# Side-chain requirements of a nanobody against FlgN

The helical site considered here, on the FlgN protein from Eubacteriales, posed a mixed chemical problem. Nonpolar side chains lay among glutamines and charged residues, so a binder had to cover greasy surface while compensating nearby polar groups for the water it displaced. Nothing was measured: all structures and outcomes came from computational prediction.

Target sequence: MNEFQEAIQKMILLFRDLTAIESKMLEAAREKRIGLLENYMTKEQAFIMQLKALEREKDKAQTEAGYQKMSFREILEVLSEEKRGRFLPLFRELSREVQMFQETHEDLTMIVTVNLRQINKRLDGTEGYISRRV

Starting nanobody sequence: QVQLQESGGGLVQAGGSLRLSCAASRSLSGLSSTNWYRQPPGMQRELVATIRNDGSTNYADSVKGRFTISRDRARNTVYLQMNSLKPEDTGVYYCNAVRDALYGGDAFNYWGQGTQVTVSS

Predicted complex (target, then binder):
Amino acid sequence: MNEFQEAIQKMILLFRDLTAIESKMLEAAREKRIGLLENYMTKEQAFIMQLKALEREKDKAQTEAGYQKMSFREILEVLSEEKRGRFLPLFRELSREVQMFQETHEDLTMIVTVNLRQINKRLDGTEGYISRRV
Amino acid sequence: QVQLQESGGGLVQAGGSLRLSCAASRSLSGLSSTNWYRQPPGMQRELVATIRNDGSTNYADSVKGRFTISRDRARNTVYLQMNSLKPEDTGVYYCNAVRDALYGGDAFNYWGQGTQVTVSS
Repeated sequence: MNEFQEAIQKMILLFRDLTAIESKMLEAAREKRIGLLENYMTKEQAFIMQLKALEREKDKAQTEAGYQKMSFREILEVLSEEKRGRFLPLFRELSREVQMFQETHEDLTMIVTVNLRQINKRLDGTEGYISRRV
Repeated sequence: QVQLQESGGGLVQAGGSLRLSCAASRSLSGLSSTNWYRQPPGMQRELVATIRNDGSTNYADSVKGRFTISRDRARNTVYLQMNSLKPEDTGVYYCNAVRDALYGGDAFNYWGQGTQVTVSS
């Protein structure tokens, strides 16, 4: 249970980092600063690797807590009132941070697809993973 | 955040037609569905039509054959073509967009302000 809460908190922070780096990538792409964009893409790869590992950590902790394959709503329905008070705000915050990242990623993908075909090929690997998640 | 703006409502005689538009502030490709709801006077809001990301559609029985939902991805706009209008179709029509959440979260729902449709007999 503590491990599950910690995994959710880590995911919140990681999506904030992903949104921040993709916002910088978006700015670099708009200014056509390709070298800077490539530097940010490299840094983002490290965050993507962290996300893959953290998803496994979250799934393991969720299963060990007894909530294998359950939605946030289903989990909240079976939690004690005390635990619901702790988890509801965390689930809401994670969902909001993911939504913010999704929107930033959509904006980045659009500008790169239209204006920077060479860079778009490099995004294919990251986009494949992100598209299945976002 | 997805902002939705409806237009095209108004007063029309029974048997007439109207086309409603819903302009989205972001690409429709990130949405799992876009929907039209209506709220008749003094009644609950009800689903009228759905268009899903894959293009499949669904309609309430009361409007099948008369209403058509469609979209223009280039303009980020969803339409509701309403033919053979009846006084019973009177109400406020709302555009709704749904984005699926990740990691088991609840889907996000976005709503427009609504547009009035009045069908006179």

Residues were numbered sequentially along each chain, without an antibody numbering scheme. The 121-residue nanobody initially engaged FlgN mainly through its third binding loop, CDR3, with further contacts from CDR1 and its first residue. Each trial applied swaps to the baseline, meaning the best design so far, and was judged against it.

## Trial 1: D100K

Asp100 in CDR3, which only grazed target Gln102, became lysine. Predicted binding was improved, and D100K entered the baseline. Lys100 rested against Val134, the last residue of the target chain, suggesting a benefit from longer reach, reversed charge or both.

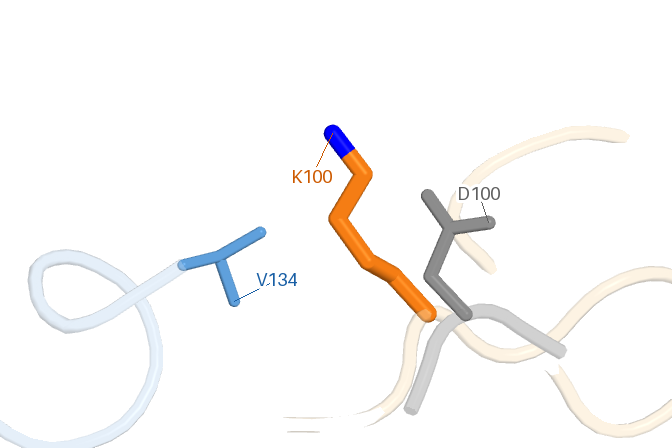
D100K beside target Val134, with the old side chain gray, the new one orange and the target blue. These views use one predicted model apiece and draw its polar contacts as dashes; the description keeps to bonds found in a majority of the models.

## Trial 2: G105A and F108Y

These CDR3 swaps added a methyl group to Gly105, which brushed target Phe72 and Ser95, and a hydroxyl to Phe108, which lay against target Ser95 and Gln99. The pair was computed to be unfavorable and was dropped. Ala105 packed against Phe72, while Tyr108 kept the ring's contacts and hydrogen-bonded to the Ser95 backbone. These gains did not explain the decline.

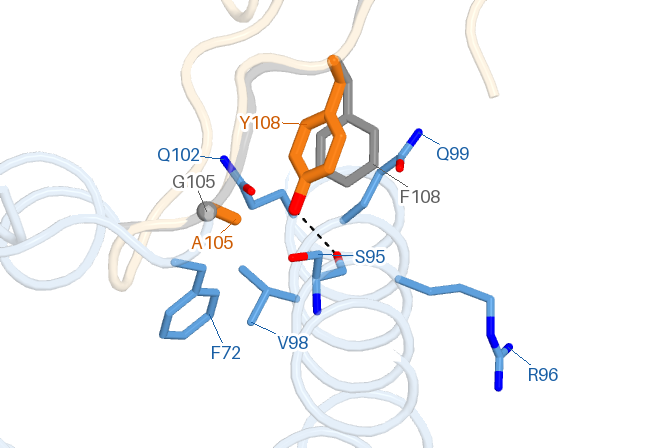
G105A and F108Y near target Phe72, Ser95 and Gln99.

## Trial 3: R26S and G105A

Arg26 in CDR1 formed salt bridges with target Glu106 and Asp107 and a hydrogen bond to the Glu103 backbone. It became serine, alongside G105A at the loop's light contact with target Phe72. By the model, the variant was far less likely to bind, and it was discarded. No reliable binding arrangement emerged. Losing a positive charge beside an acidic patch was a plausible cause, although R26S was never tested alone.

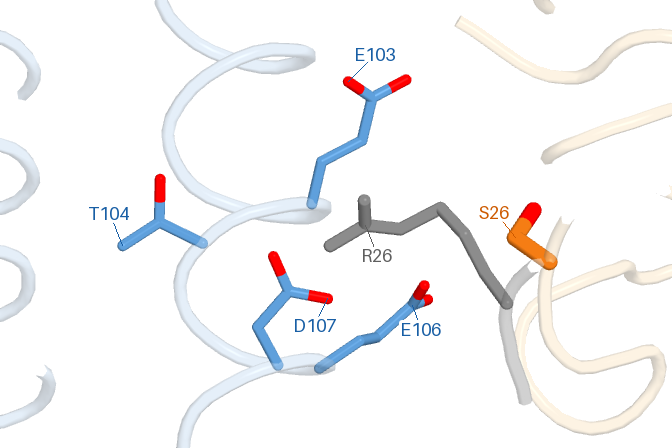
R26S with target Glu103, Glu106 and Asp107.

## Trial 4: G104Q and F108Y

Gly104 in CDR3 shared a backbone hydrogen bond with target Phe72. Glutamine replaced it, while F108Y again altered the ring beside target Ser95 and Gln99. Predicted binding was much weaker, so the baseline stood. The model could not place the nanobody with confidence. A side chain at 104 may have obstructed the close approach of the backbones, but this trial could not separate the swaps.

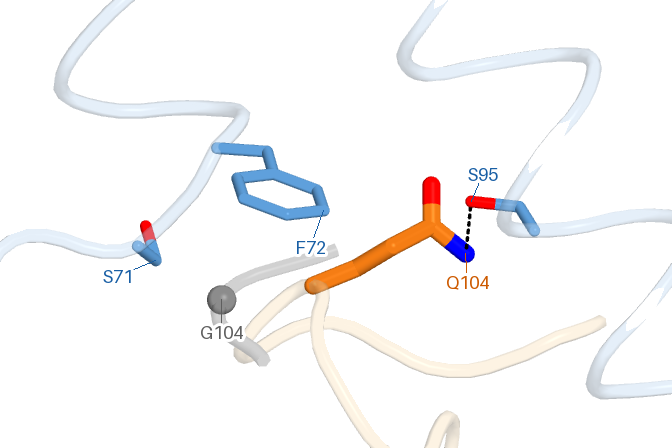
G104Q near target Ser71, Phe72 and Ser95.

## Trial 5: Y103I

Tyr103 in CDR3 sat against target Met11, Phe15, Val98 and Glu55, hydrogen-bonding to the last. Its replacement by isoleucine was predicted to stabilize the complex greatly, and Y103I joined D100K in the baseline.

Ile103 gave up the hydrogen bond but kept those neighbors and added target Phe72. Elsewhere, binder Gly30 and Lys100 gained backbone hydrogen bonds to target Glu106 and Gln102, respectively. Binder Leu102 exchanged target Val98 for Phe15, and binder Arg26 lost its salt bridge to Glu106. The compact, branched side chain probably suited this largely nonpolar patch better and let the loops settle differently.

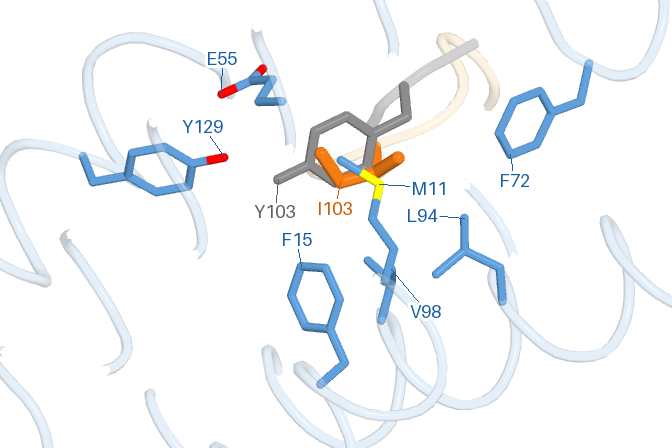
Y103I among target Met11, Phe15, Glu55, Phe72 and Val98.

## Trial 6: S29R

Ser29 in CDR1, in marginal contact with target Glu106, became arginine. Predicted binding was essentially unchanged, and the swap was not kept. Arg29 only skimmed target Glu106, Thr109 and Thr113, so its charge apparently found no firm partner.

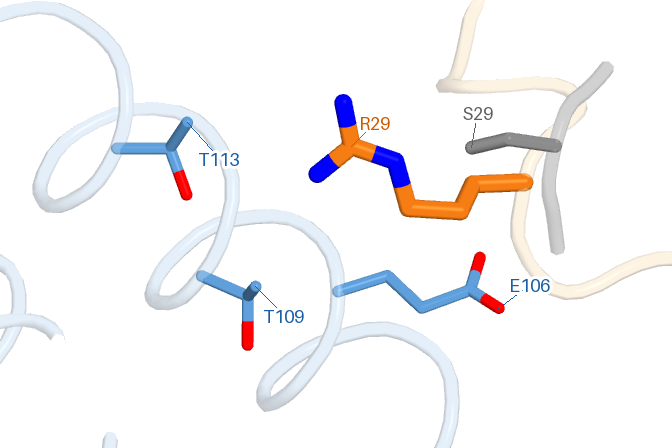
S29R near target Glu106, Thr109 and Thr113.

## Trial 7: K100I

Binder Lys100, which contacted target Val134 and bonded through its backbone to Gln102, became isoleucine. Predicted binding was sharply reduced, and lysine stayed. The backbone bond survived, but the Val134 contact disappeared, as did binder Phe108's packing with target Val98 and binder Tyr110's hydrogen bond to target Glu103. Isoleucine presumably lacked the necessary reach or charge.

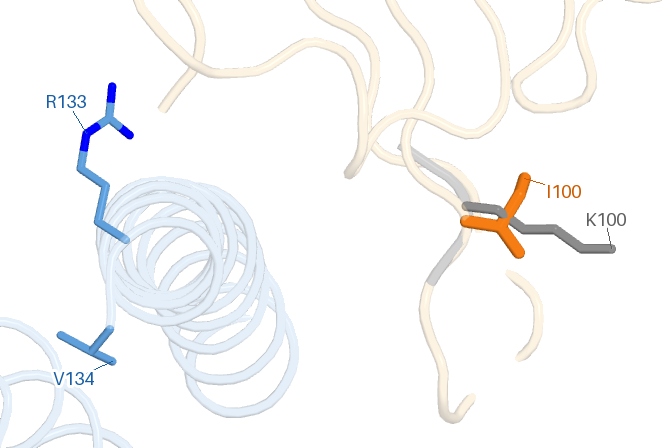
K100I beside target Arg133 and Val134.

## Trial 8: G105Q and F108L

Binder Gly105 now grazed target Ser71, and binder Phe108 covered target Ser95, Val98 and Gln99. Swapping them for glutamine and leucine was computed to be strongly unfavorable, and neither was retained. Gln105 met target Phe72 and Ser95, but Leu108 reached only Gln99. Among other shifts, binder Gly30 and Leu102 lost backbone hydrogen bonds. Either the smaller surface at 108 or the added bulk at 105 could have unsettled the interface.

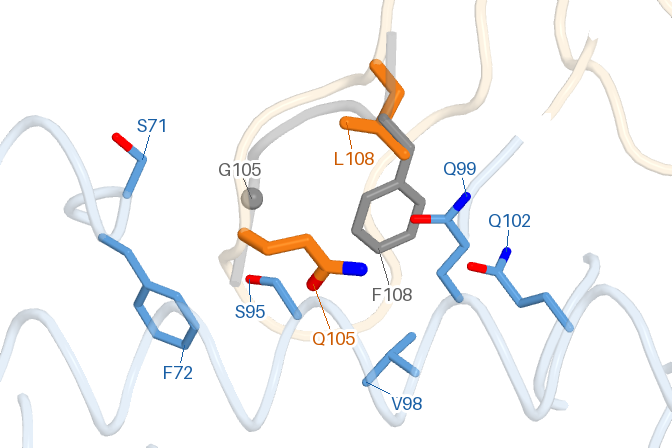
G105Q and F108L with target Phe72, Ser95, Val98 and Gln99.

## Trial 9: K100E

Glutamate replaced binder Lys100, reversing the charge next to target Val134. The swap was predicted to destabilize the complex severely and was rejected. Glu100 kept the backbone bond to target Gln102 but lost Val134, while binder Ile103 picked up target Leu94. Lysine had now outperformed aspartate, isoleucine and glutamate, suggesting a preference for a long, positive side chain near the target's C-terminus.

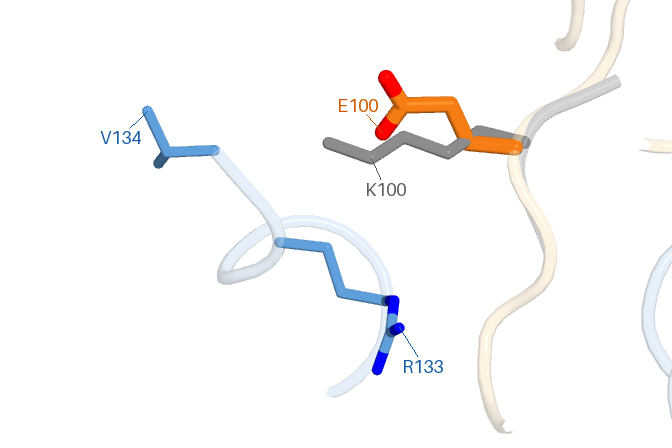
K100E beside target Arg133 and Val134.

## Trial 10: L102R

Leu102 in CDR3, nestled among target Phe15, Phe101, Gln102, Tyr129, Ile130 and Arg133, became arginine. Predicted binding was weaker, leaving the baseline as it was. Arg102 kept the backbone bond to Gln102 and formed a salt bridge with target Glu55, but leucine's packing vanished, along with binder Arg99's contact with Gln102. The ion pair apparently did not repay the lost nonpolar contact.

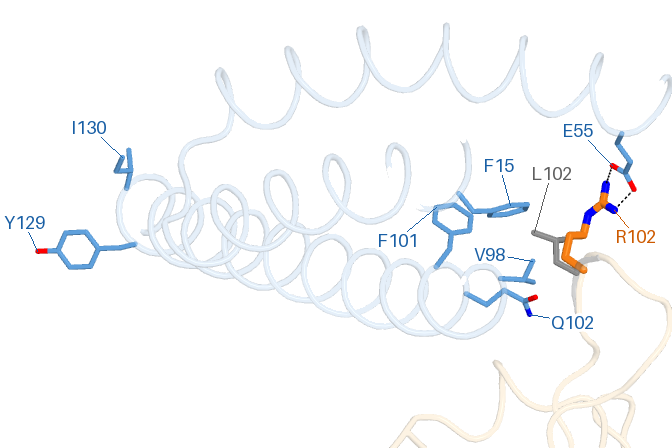
L102R among target Phe15, Glu55, Phe101 and Gln102.

## Trial 11: G104Q and D106V

Asp106 in CDR3 hydrogen-bonded to target Ser71 and the backbones of Phe72 and Arg73, beside binder Gly104's bond to Phe72. With valine at 106 and glutamine at 104, the nanobody was much less likely to bind, by the model, and both swaps were dropped. No dependable complex was obtained. Either change could have disrupted this cluster of hydrogen bonds.

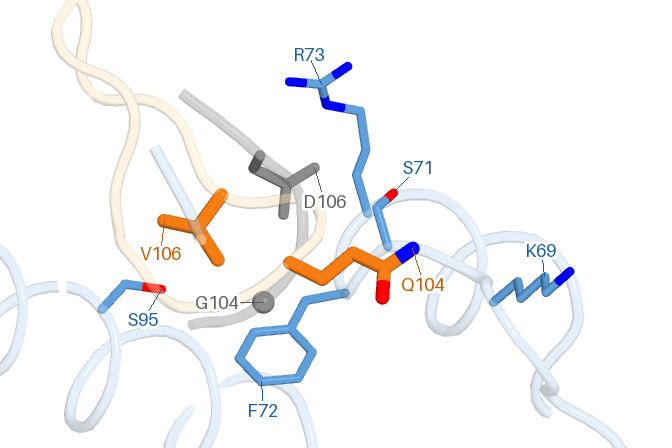
G104Q and D106V, laid onto the earlier design's pose, near target Ser71, Phe72 and Arg73.

## Trial 12: G104E

Binder Gly104, the backbone partner of target Phe72, was swapped alone for glutamate. Predicted binding was greatly reduced, and glycine remained. The nanobody's placement became uncertain, as it had in both glutamine variants. The position probably had little room for a side chain, or needed backbone angles most accessible to glycine.

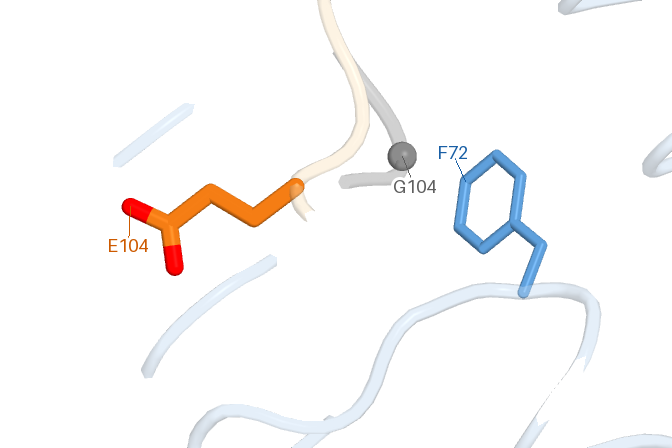
G104E, laid onto the earlier design's pose, beside target Phe72.

## Trial 13: D106Y

Tyrosine replaced binder Asp106, which was hydrogen-bonded to target Ser71, Phe72 and Arg73. This single swap was computed to be highly unfavorable and was set aside. The prediction was too uncertain to assign new contacts. A small carboxylate readily accepts hydrogen bonds from neighboring backbone amides, a role that a bulky phenol probably could not fill.

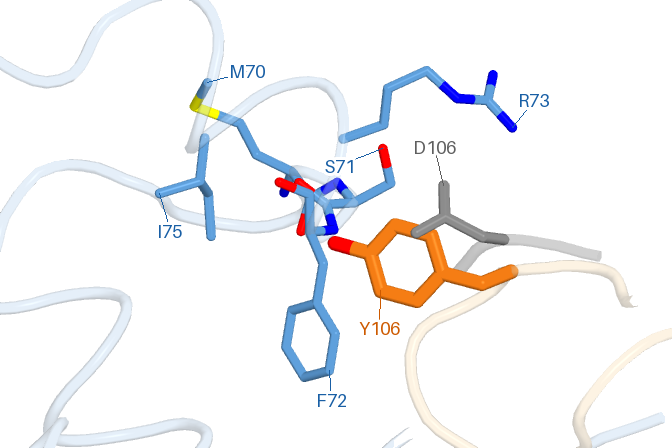
D106Y, laid onto the earlier design's pose, with target Ser71, Phe72 and Arg73.

## Trial 14: L102V and G105H

Binder Leu102, whose partners included target Phe15 and Phe101, was shortened to valine, and binder Gly105, lightly touching target Ser71, became histidine. Predicted binding was far weaker, and the baseline held. Val102 retained most partners but lost Phe101, while His105 pressed against Ser71. Binder Asp106 lost its bond to the target Arg73 backbone, and binder Arg99 its packing with target Gln102. Poorer filling at 102 and crowding at 105 were both possible causes.

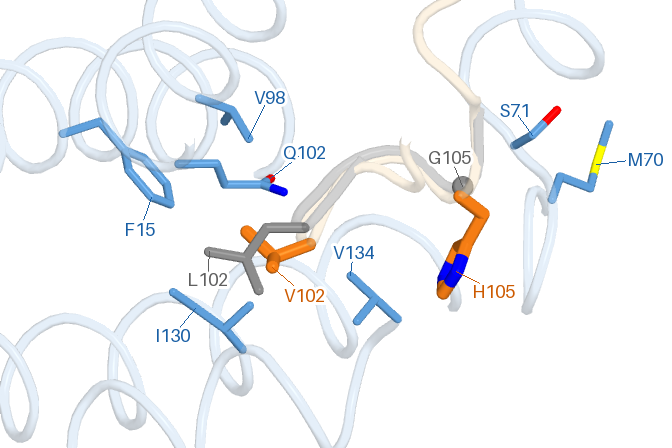
L102V and G105H near target Phe15, Ser71, Gln102 and Ile130.

## Trial 15: D106L and F108Y

Leucine replaced binder Asp106 at target residues 71–73, and tyrosine replaced binder Phe108 against target Ser95, Val98 and Gln99. Together they were predicted to destabilize the complex greatly, and neither was adopted. The model found no convincing docking geometry. Loss of the carboxylate was a likely contributor, given D106Y, although the share due to F108Y remained unknown.

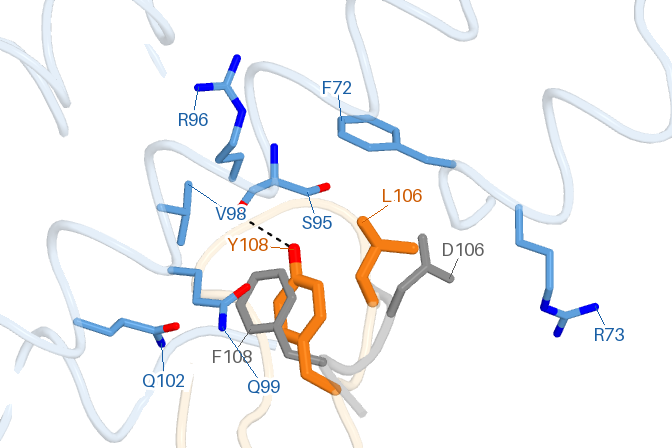
D106L and F108Y with target Phe72, Arg73, Ser95 and Gln99.

## Trial 16: G104P

Proline took the place of binder Gly104, opposite the backbone of target Phe72. Predicted binding was steeply reduced, and the swap was discarded. Pro104 merely brushed target Ser71, and the Phe72 bond was gone. Despite some new contacts elsewhere, binder Ile103 lost target Met11 and Phe15. Proline has no amide hydrogen and restricts the backbone, so it probably distorted its neighbor's fit as well.

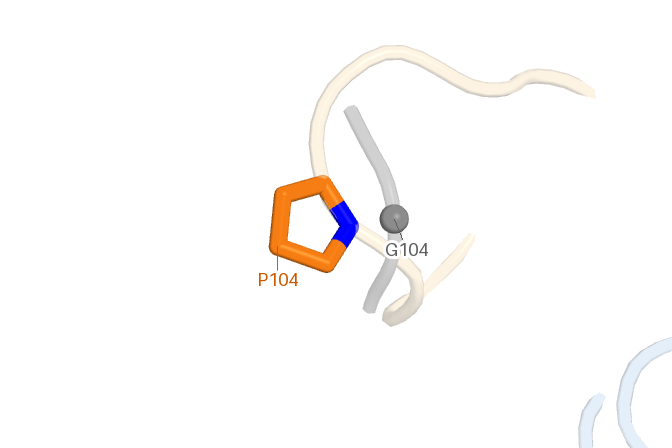
G104P, with the old binder laid onto the new pose.

## Trial 17: L28I and L102I

Two binder leucines became isoleucine: Leu28 in CDR1, which had no persistent target contact, and Leu102, which lay against target Phe15, Phe101, Gln102 and the C-terminal segment. Predicted binding was stronger, and both swaps entered the baseline.

Ile28 only grazed target Glu106, but binder Ser27 and Ser29 gained hydrogen bonds to that residue. Ile102 kept Phe15, Phe101 and Gln102 while releasing target Tyr129, Ile130 and Arg133. Binder Asp106 gained packing with target Arg73, and binder Arg26 lost its bond to the target Glu103 backbone. Branching closer to the backbone may have reshaped either loop favorably, but neither swap could be credited alone.

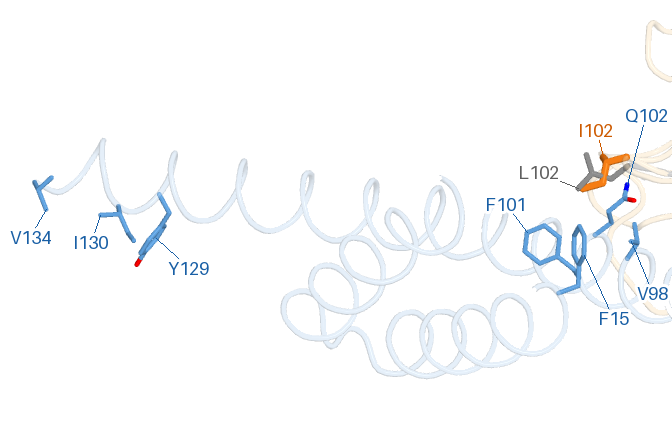
L102I among target Phe15, Phe101 and Gln102.

## Trial 18: S29R and D106A

Binder Ser29, now bonded through its backbone to target Glu106, became arginine. Binder Asp106, which held target Ser71 and Arg73 through hydrogen bonds and an Arg73 salt bridge, became alanine. The combination was computed to be very unfavorable and was rejected. No trustworthy bound structure resulted. Because S29R had been neutral in an earlier baseline, removal of the carboxylate was the likelier cause.

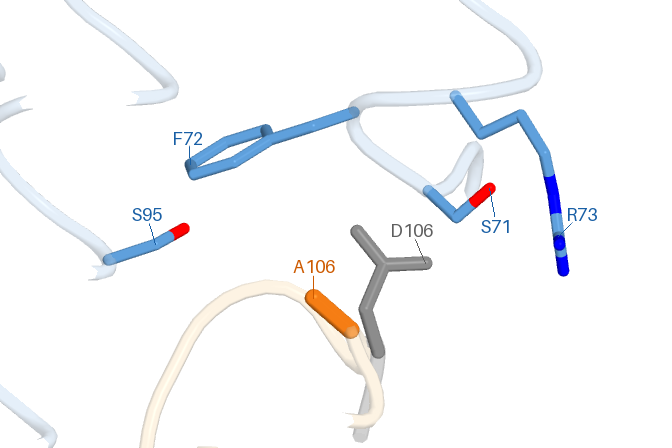
D106A near target Ser71, Phe72 and Arg73.

## What the target wanted from a binder

The best design came from trial 17 and carried L28I, D100K, L102I and Y103I. Its predicted binding was far stronger than that of the starting nanobody, with moderate confidence in the modelled interface.

Final sequence: QVQLQESGGGLVQAGGSLRLSCAASRSISGLSSTNWYRQPPGMQRELVATIRNDGSTNYADSVKGRFTISRDRARNTVYLQMNSLKPEDTGVYYCNAVRKAIIGGDAFNYWGQGTQVTVSS

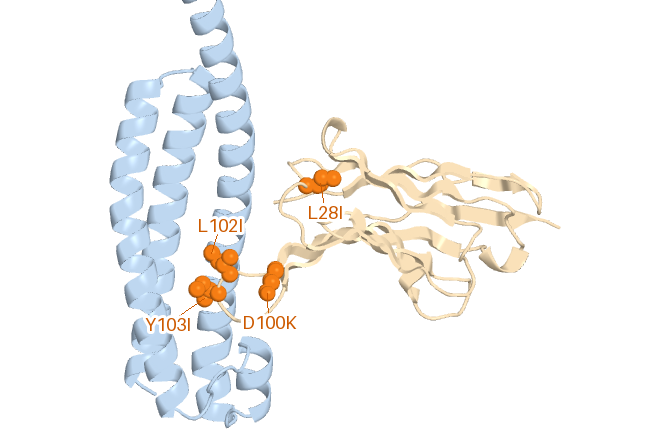
The final complex, with the target pale blue, the binder pale orange and side chains differing from the start as orange spheres.

The predictions favored a nonpolar CDR3 core, with isoleucines at 102 and 103 covering target Met11, Phe15, Val98 and Phe101. Beside it, they favored glycine at 104 and aspartate at 106 to hydrogen-bond with target residues 71–73, and lysine at 100. Binder Phe108 and Tyr110 lay along the target helix from Ser95 to Glu103. Binder Arg26, Arg99 and the hydrogen-bonding groups of CDR1 complemented acidic target Glu103, Glu106 and Asp107.

The predictions disfavored replacing binder Gly104 or Asp106, placing an acid or isoleucine at 100, and putting arginine at 102. They also supported keeping Arg26, Gly105 and Phe108, though only on the evidence of paired swaps. Within the core, they favored a well-fitting aliphatic side chain over an additional hydrogen bond or salt bridge.